User: How does this nanobody sit on its target, the acyl carrier protein ScoB?

Target: MPAPLTLDGFRADLAEFLYQQPDEVDLEENPLYAGLDSLRIVTLIERWRETGADVSFIELAECTSFDQWWQLLSARQGGAGHVTA

Starting nanobody: EVQLVESGGGLVQPGGSLTLSCAASGFLSDDDVLAWYRQAPGKKRELVAGILYDGYTEYADSVKGRFTISRDNAKNSVYLQMNSLRAEDTAVYYCAALRLDPRLGHAIYYWGQGTLVTVSS

Model: The structures are modeled, so every binding effect here is a prediction, not a measurement. Numbering is sequential along each chain, without an antibody scheme.

The target's helical F57 and I58 meet binder V33, L47, L52, E58, L98 and L100, while binder Y56 rests on target V42. Binder K64 forms a salt bridge with target D54, and binder G105 and Y109 hydrogen-bond to target N30 and E62, respectively.

User: L52 in CDR2 rests against target F57. Before I order L52F, does it hurt binding?

Model: No, it's predicted to be essentially neutral, so leucine stays. Phenylalanine also reaches target S38 and V42, but lost contacts elsewhere, with target I58 and A61, may offset that.

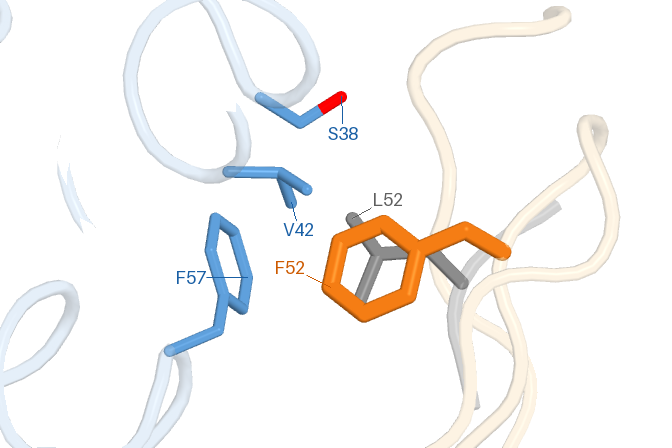
L52F beside target S38, V42 and F57, with the old side chain gray, the new one orange and target residues blue. Only one of the repeated predictions is pictured each time, with dashes for its possible hydrogen bonds; the text follows the consensus of the predictions, so the two can differ.

User: V33 in CDR1 touches target F57 and I58. Classify binding after V33R as increased, decreased or unchanged.

Model: Decreased, by prediction, so valine stays. No reliable pose emerges, but a long, charged arginine probably suits this hydrophobic patch poorly.

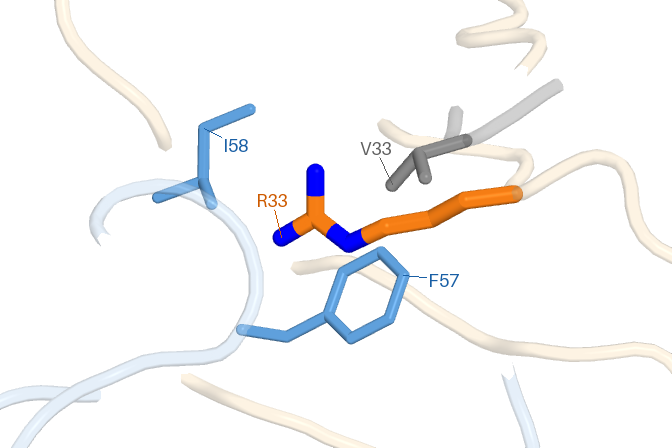
V33R with target F57 and I58.

User: Y56 in CDR2 contacts target V42. Does Y56F weaken the interaction?

Model: No, the modeled interaction is essentially unaffected, and tyrosine stays. Phenylalanine touches target V42 and E46, suggesting the hydroxyl is dispensable.

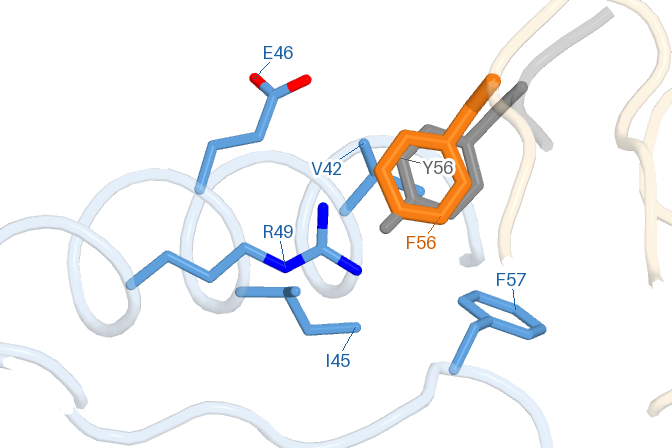
Y56F near target V42, E46 and R49.

User: P102 in CDR3 only grazes target L32 and Y33. Before I order P102Y, does it hurt binding?

Model: No, it's actually predicted to help, giving the best design so far. Tyrosine lies against target L32 and D37, while binder D31 and L104 gain hydrogen bonds to target S38 and Y33. The ring likely covers surface that proline leaves open, though binder L100 loses target A61.

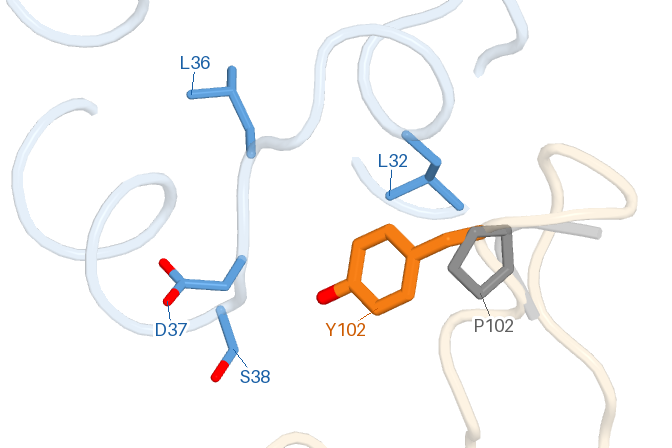
P102Y beside target L32, D37 and S38.

User: D30 in CDR1 hardly reaches target S38. How would you classify D30A?

Model: Predicted binding is unchanged, so aspartate stays. Alanine is just as peripheral, which probably explains it.

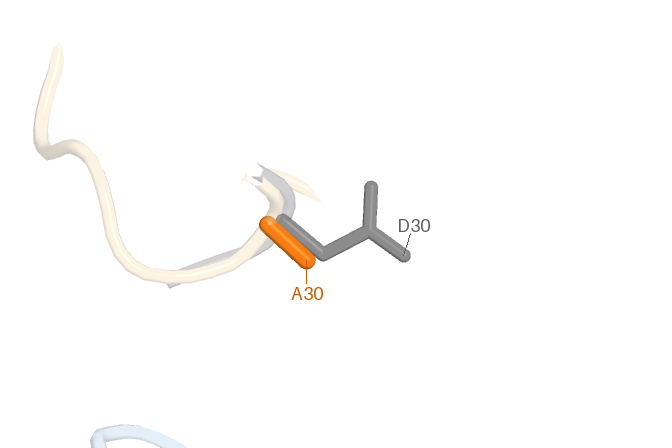
D30A, with no target residue close enough to draw.

User: Does Y56N, replacing the binder's ring on target V42, weaken the interaction?

Model: Yes, it weakens the modeled interaction and is dropped. Asparagine scarcely reaches V42, so the ring's packing appears to matter.

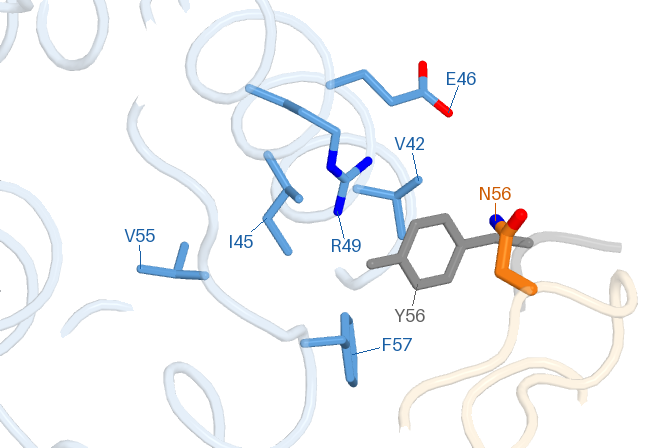
Y56N near target V42, I45 and R49.

User: L98 in CDR3 touches target I58. Would ordering L98I cost me binding?

Model: No, it's computed to be about neutral, so leucine stays. Isoleucine keeps that contact, plausibly because it is similar in size and hydrophobicity.

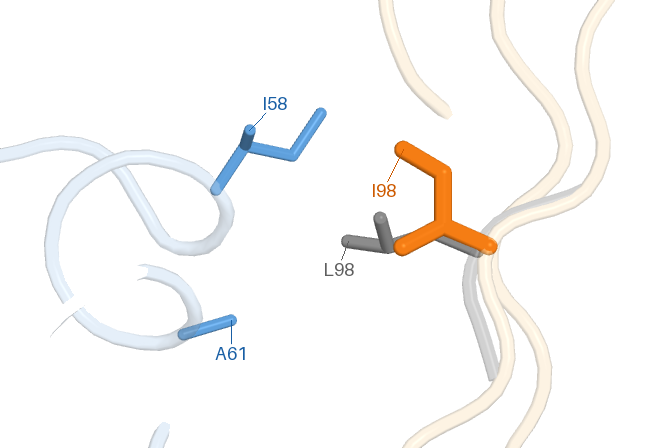
L98I with target I58 and A61.

User: Binder Y56 still rests on target V42. Classify Y56F now that P102Y is present.

Model: Unchanged again in the prediction, so tyrosine remains. Phenylalanine meets target V42, I45 and R49. Read alongside Y56N, this suggests the ring matters more than a polar group.

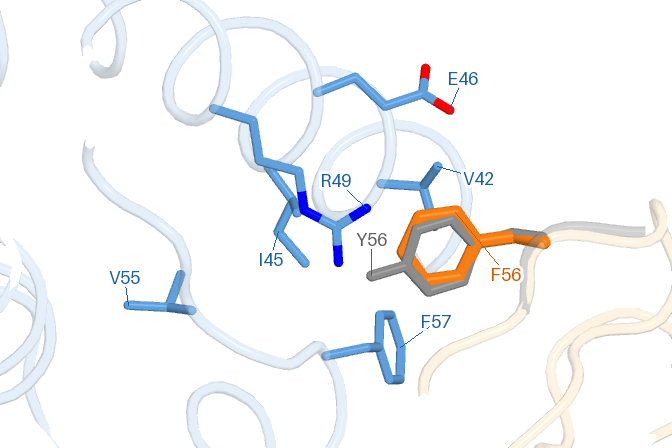
Y56F among target V42, I45 and R49.

User: The backbone of L104 in CDR3 hydrogen-bonds to target Y33. Does L104F weaken the interaction?

Model: No, predicted binding is essentially unaffected, and leucine stays. Phenylalanine only brushes Y33 and the bond disappears, so that bond may contribute little.

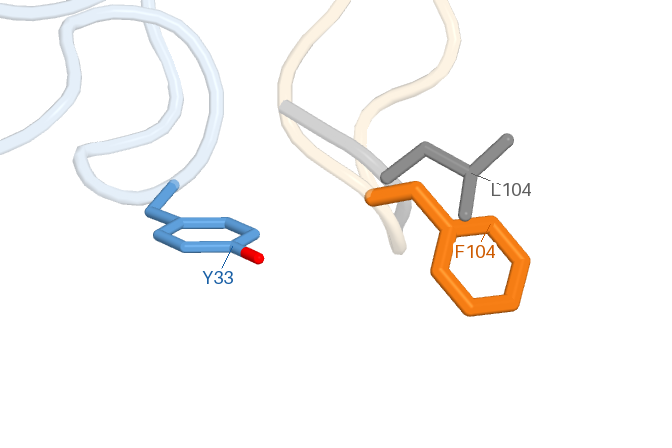
L104F beside target Y33.

User: Binder L52 leans on target F57. Before L52N goes on the order sheet, does it hurt?

Model: Yes, predicted binding suffers, so it's dropped. Asparagine leaves F57 and only skims target V42. Losing hydrophobic packing probably outweighs the gains elsewhere, including a hydrogen bond from binder Y56 to target R49.

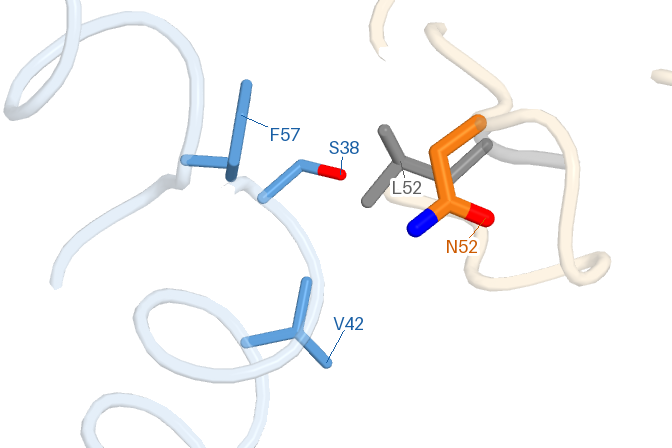
L52N with target S38, V42 and F57.

User: Classify L52D, which replaces the same leucine on target F57.

Model: Sharply decreased, by prediction, so leucine stays. There is no dependable pose to inspect, but burying a charge against nonpolar surface likely costs even more than burying asparagine's amide.

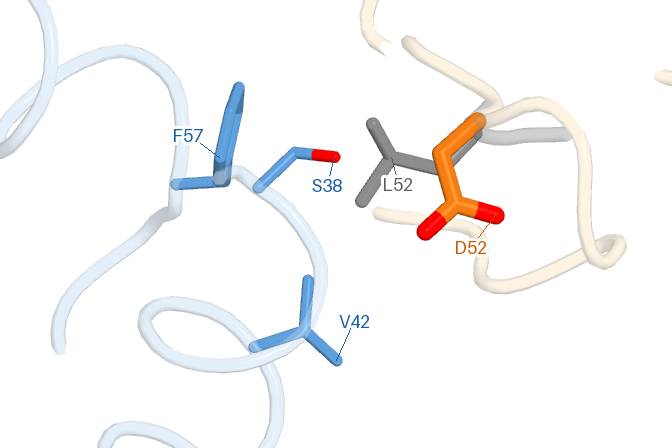
L52D with target S38, V42 and F57.

User: The binder's own D54, in CDR2, grazes target L39. Does D54N weaken the interaction?

Model: No, the modeled interaction tightens, and D54N joins P102Y in the best design so far. Asparagine still only grazes L39, while binder L52 gains contact with target S38. A neutral amide may sit more comfortably beside leucine, though the contacts don't settle why.

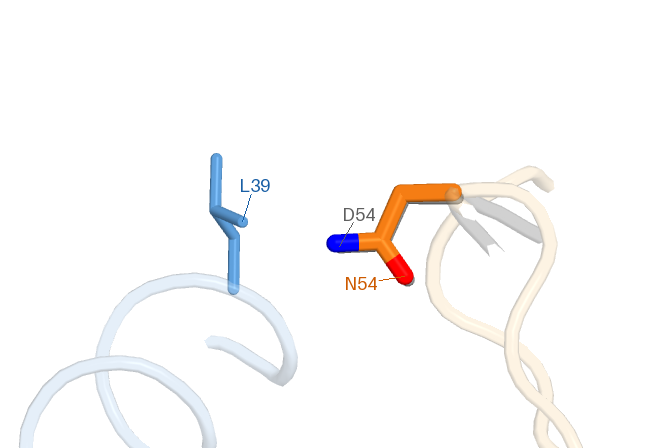
Binder D54N beside target L39.

User: L100 in CDR3 nestles against target L32, S38 and F57. Before I order L100H, does it hurt binding?

Model: Yes, predicted binding suffers badly, so leucine stays. The complex can't be placed reliably. Histidine's flat, polar ring presumably fits this largely hydrophobic site poorly.

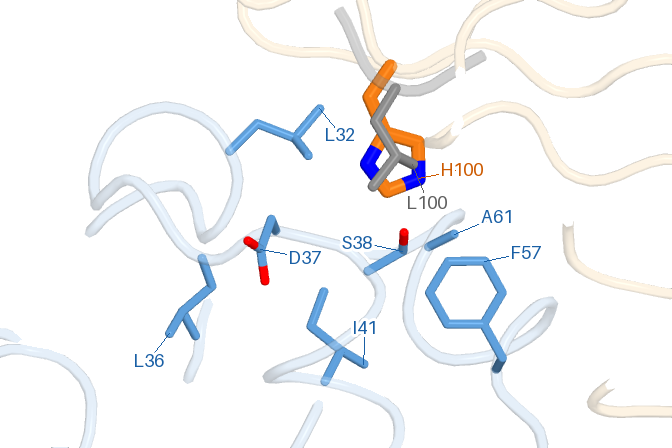
L100H among target L32, S38 and F57.

User: D31 in CDR1 hydrogen-bonds to target S38 through both backbone and side chain. Classify D31N.

Model: Computed binding is decreased, so aspartate stays. Asparagine keeps the side-chain bonds but loses the one from its own backbone, and binder L52 loses contact with target V42. Aspartate may position the loop better.

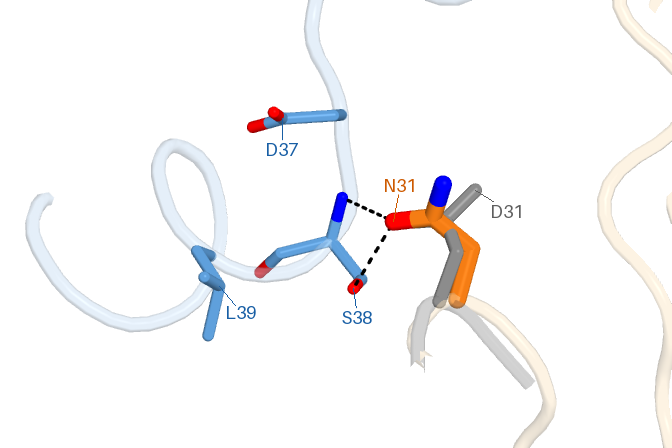
D31N near target D37, S38 and L39.

User: Binder L98 sits on target I58. Does L98V weaken the interaction?

Model: No, it's predicted to tighten, so this step updates the best design so far. Valine keeps I58, while binder N54 and Y56 gain packing against target L39 and I45, respectively. Since isoleucine is neutral here, valine's smaller size may be what lets the binder settle closer.

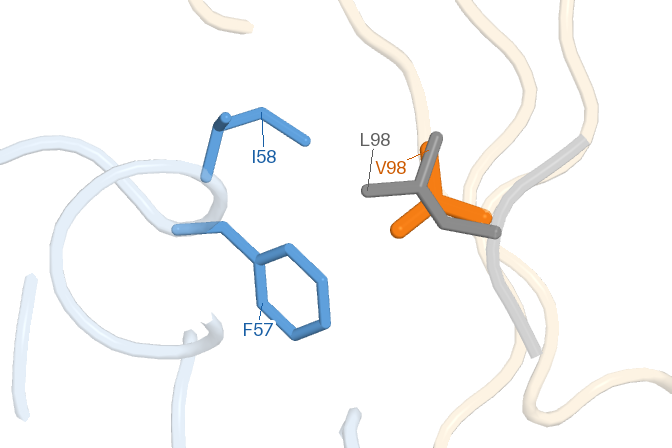
L98V with target F57 and I58.

User: Binder N54 now rests against target L39. Would ordering N54T hurt binding?

Model: Yes, expected binding falls steeply, so asparagine stays. Threonine hardly reaches L39, although binder Y37 gains contact with target I58. Its branched shape may fit poorly, so lacking a charge isn't enough, but the contacts don't explain so large a loss.

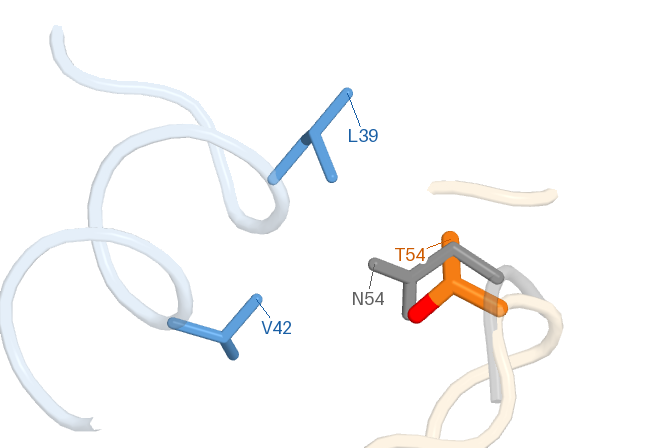
N54T beside target L39 and V42.

User: Binder Y102 lies against target L32 and D37. Does Y102W weaken the interaction?

Model: Yes, it greatly weakens the modeled interaction, so tyrosine stays. Tryptophan only brushes target L32 and Y33. Other contacts shift both ways, with binder D31 losing its backbone bond to target S38. The larger ring probably can't fit where tyrosine does.

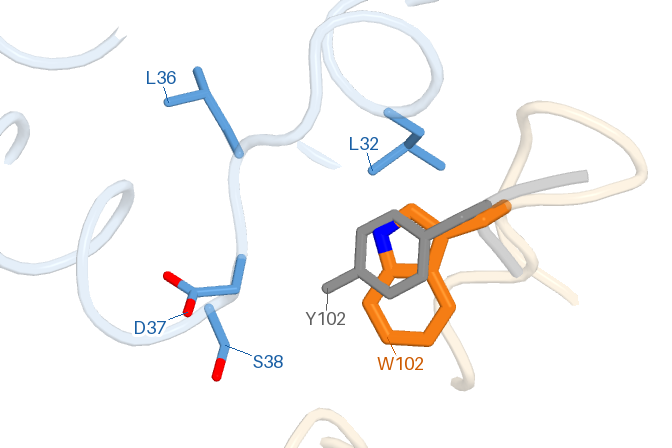
Y102W near target L32, D37 and S38.

User: Which design ranks best overall?

Model: The variant with mutations D54N, L98V and P102Y: EVQLVESGGGLVQPGGSLTLSCAASGFLSDDDVLAWYRQAPGKKRELVAGILYNGYTEYADSVKGRFTISRDNAKNSVYLQMNSLRAEDTAVYYCAAVRLDYRLGHAIYYWGQGTLVTVSS

It is predicted to bind far better than the start, and its interface is modeled with confidence.

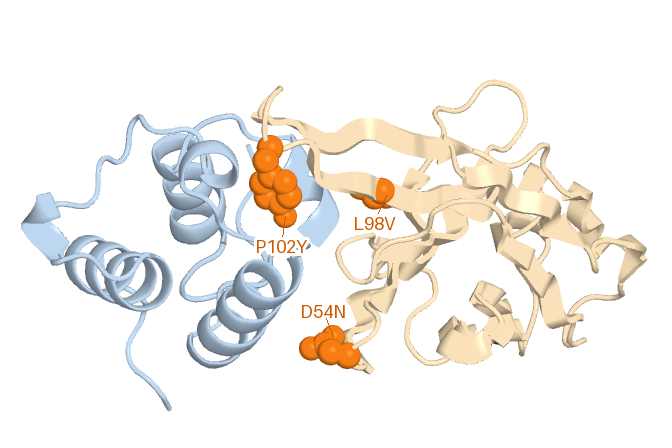
The final complex, with the target pale blue, the binder pale orange, and the D54N, L98V and P102Y side chains as orange spheres.

User: What does this target want from a binder?

Model: The predictions favor aliphatic side chains against its helices: binder V33 and L100 on target F57, binder L52 on target S38 and V42, and a small valine at 98 on target I58. They also favor an aromatic ring at binder 56 over target V42, tyrosine at 102 against target L32 and D37, asparagine at 54 beside target L39, and aspartate at 31 bonding to target S38. The polar contacts of binder E58, K64, G105 and Y109 persist, though no step tests them.

The predictions argue against arginine at binder 33, polar or charged replacements at 52 and 100, asparagine at 31 or 56, threonine at 54 and tryptophan at 102. Phenylalanine at 52 or 104 brings no predicted gain, so fit appears to matter more than bulk.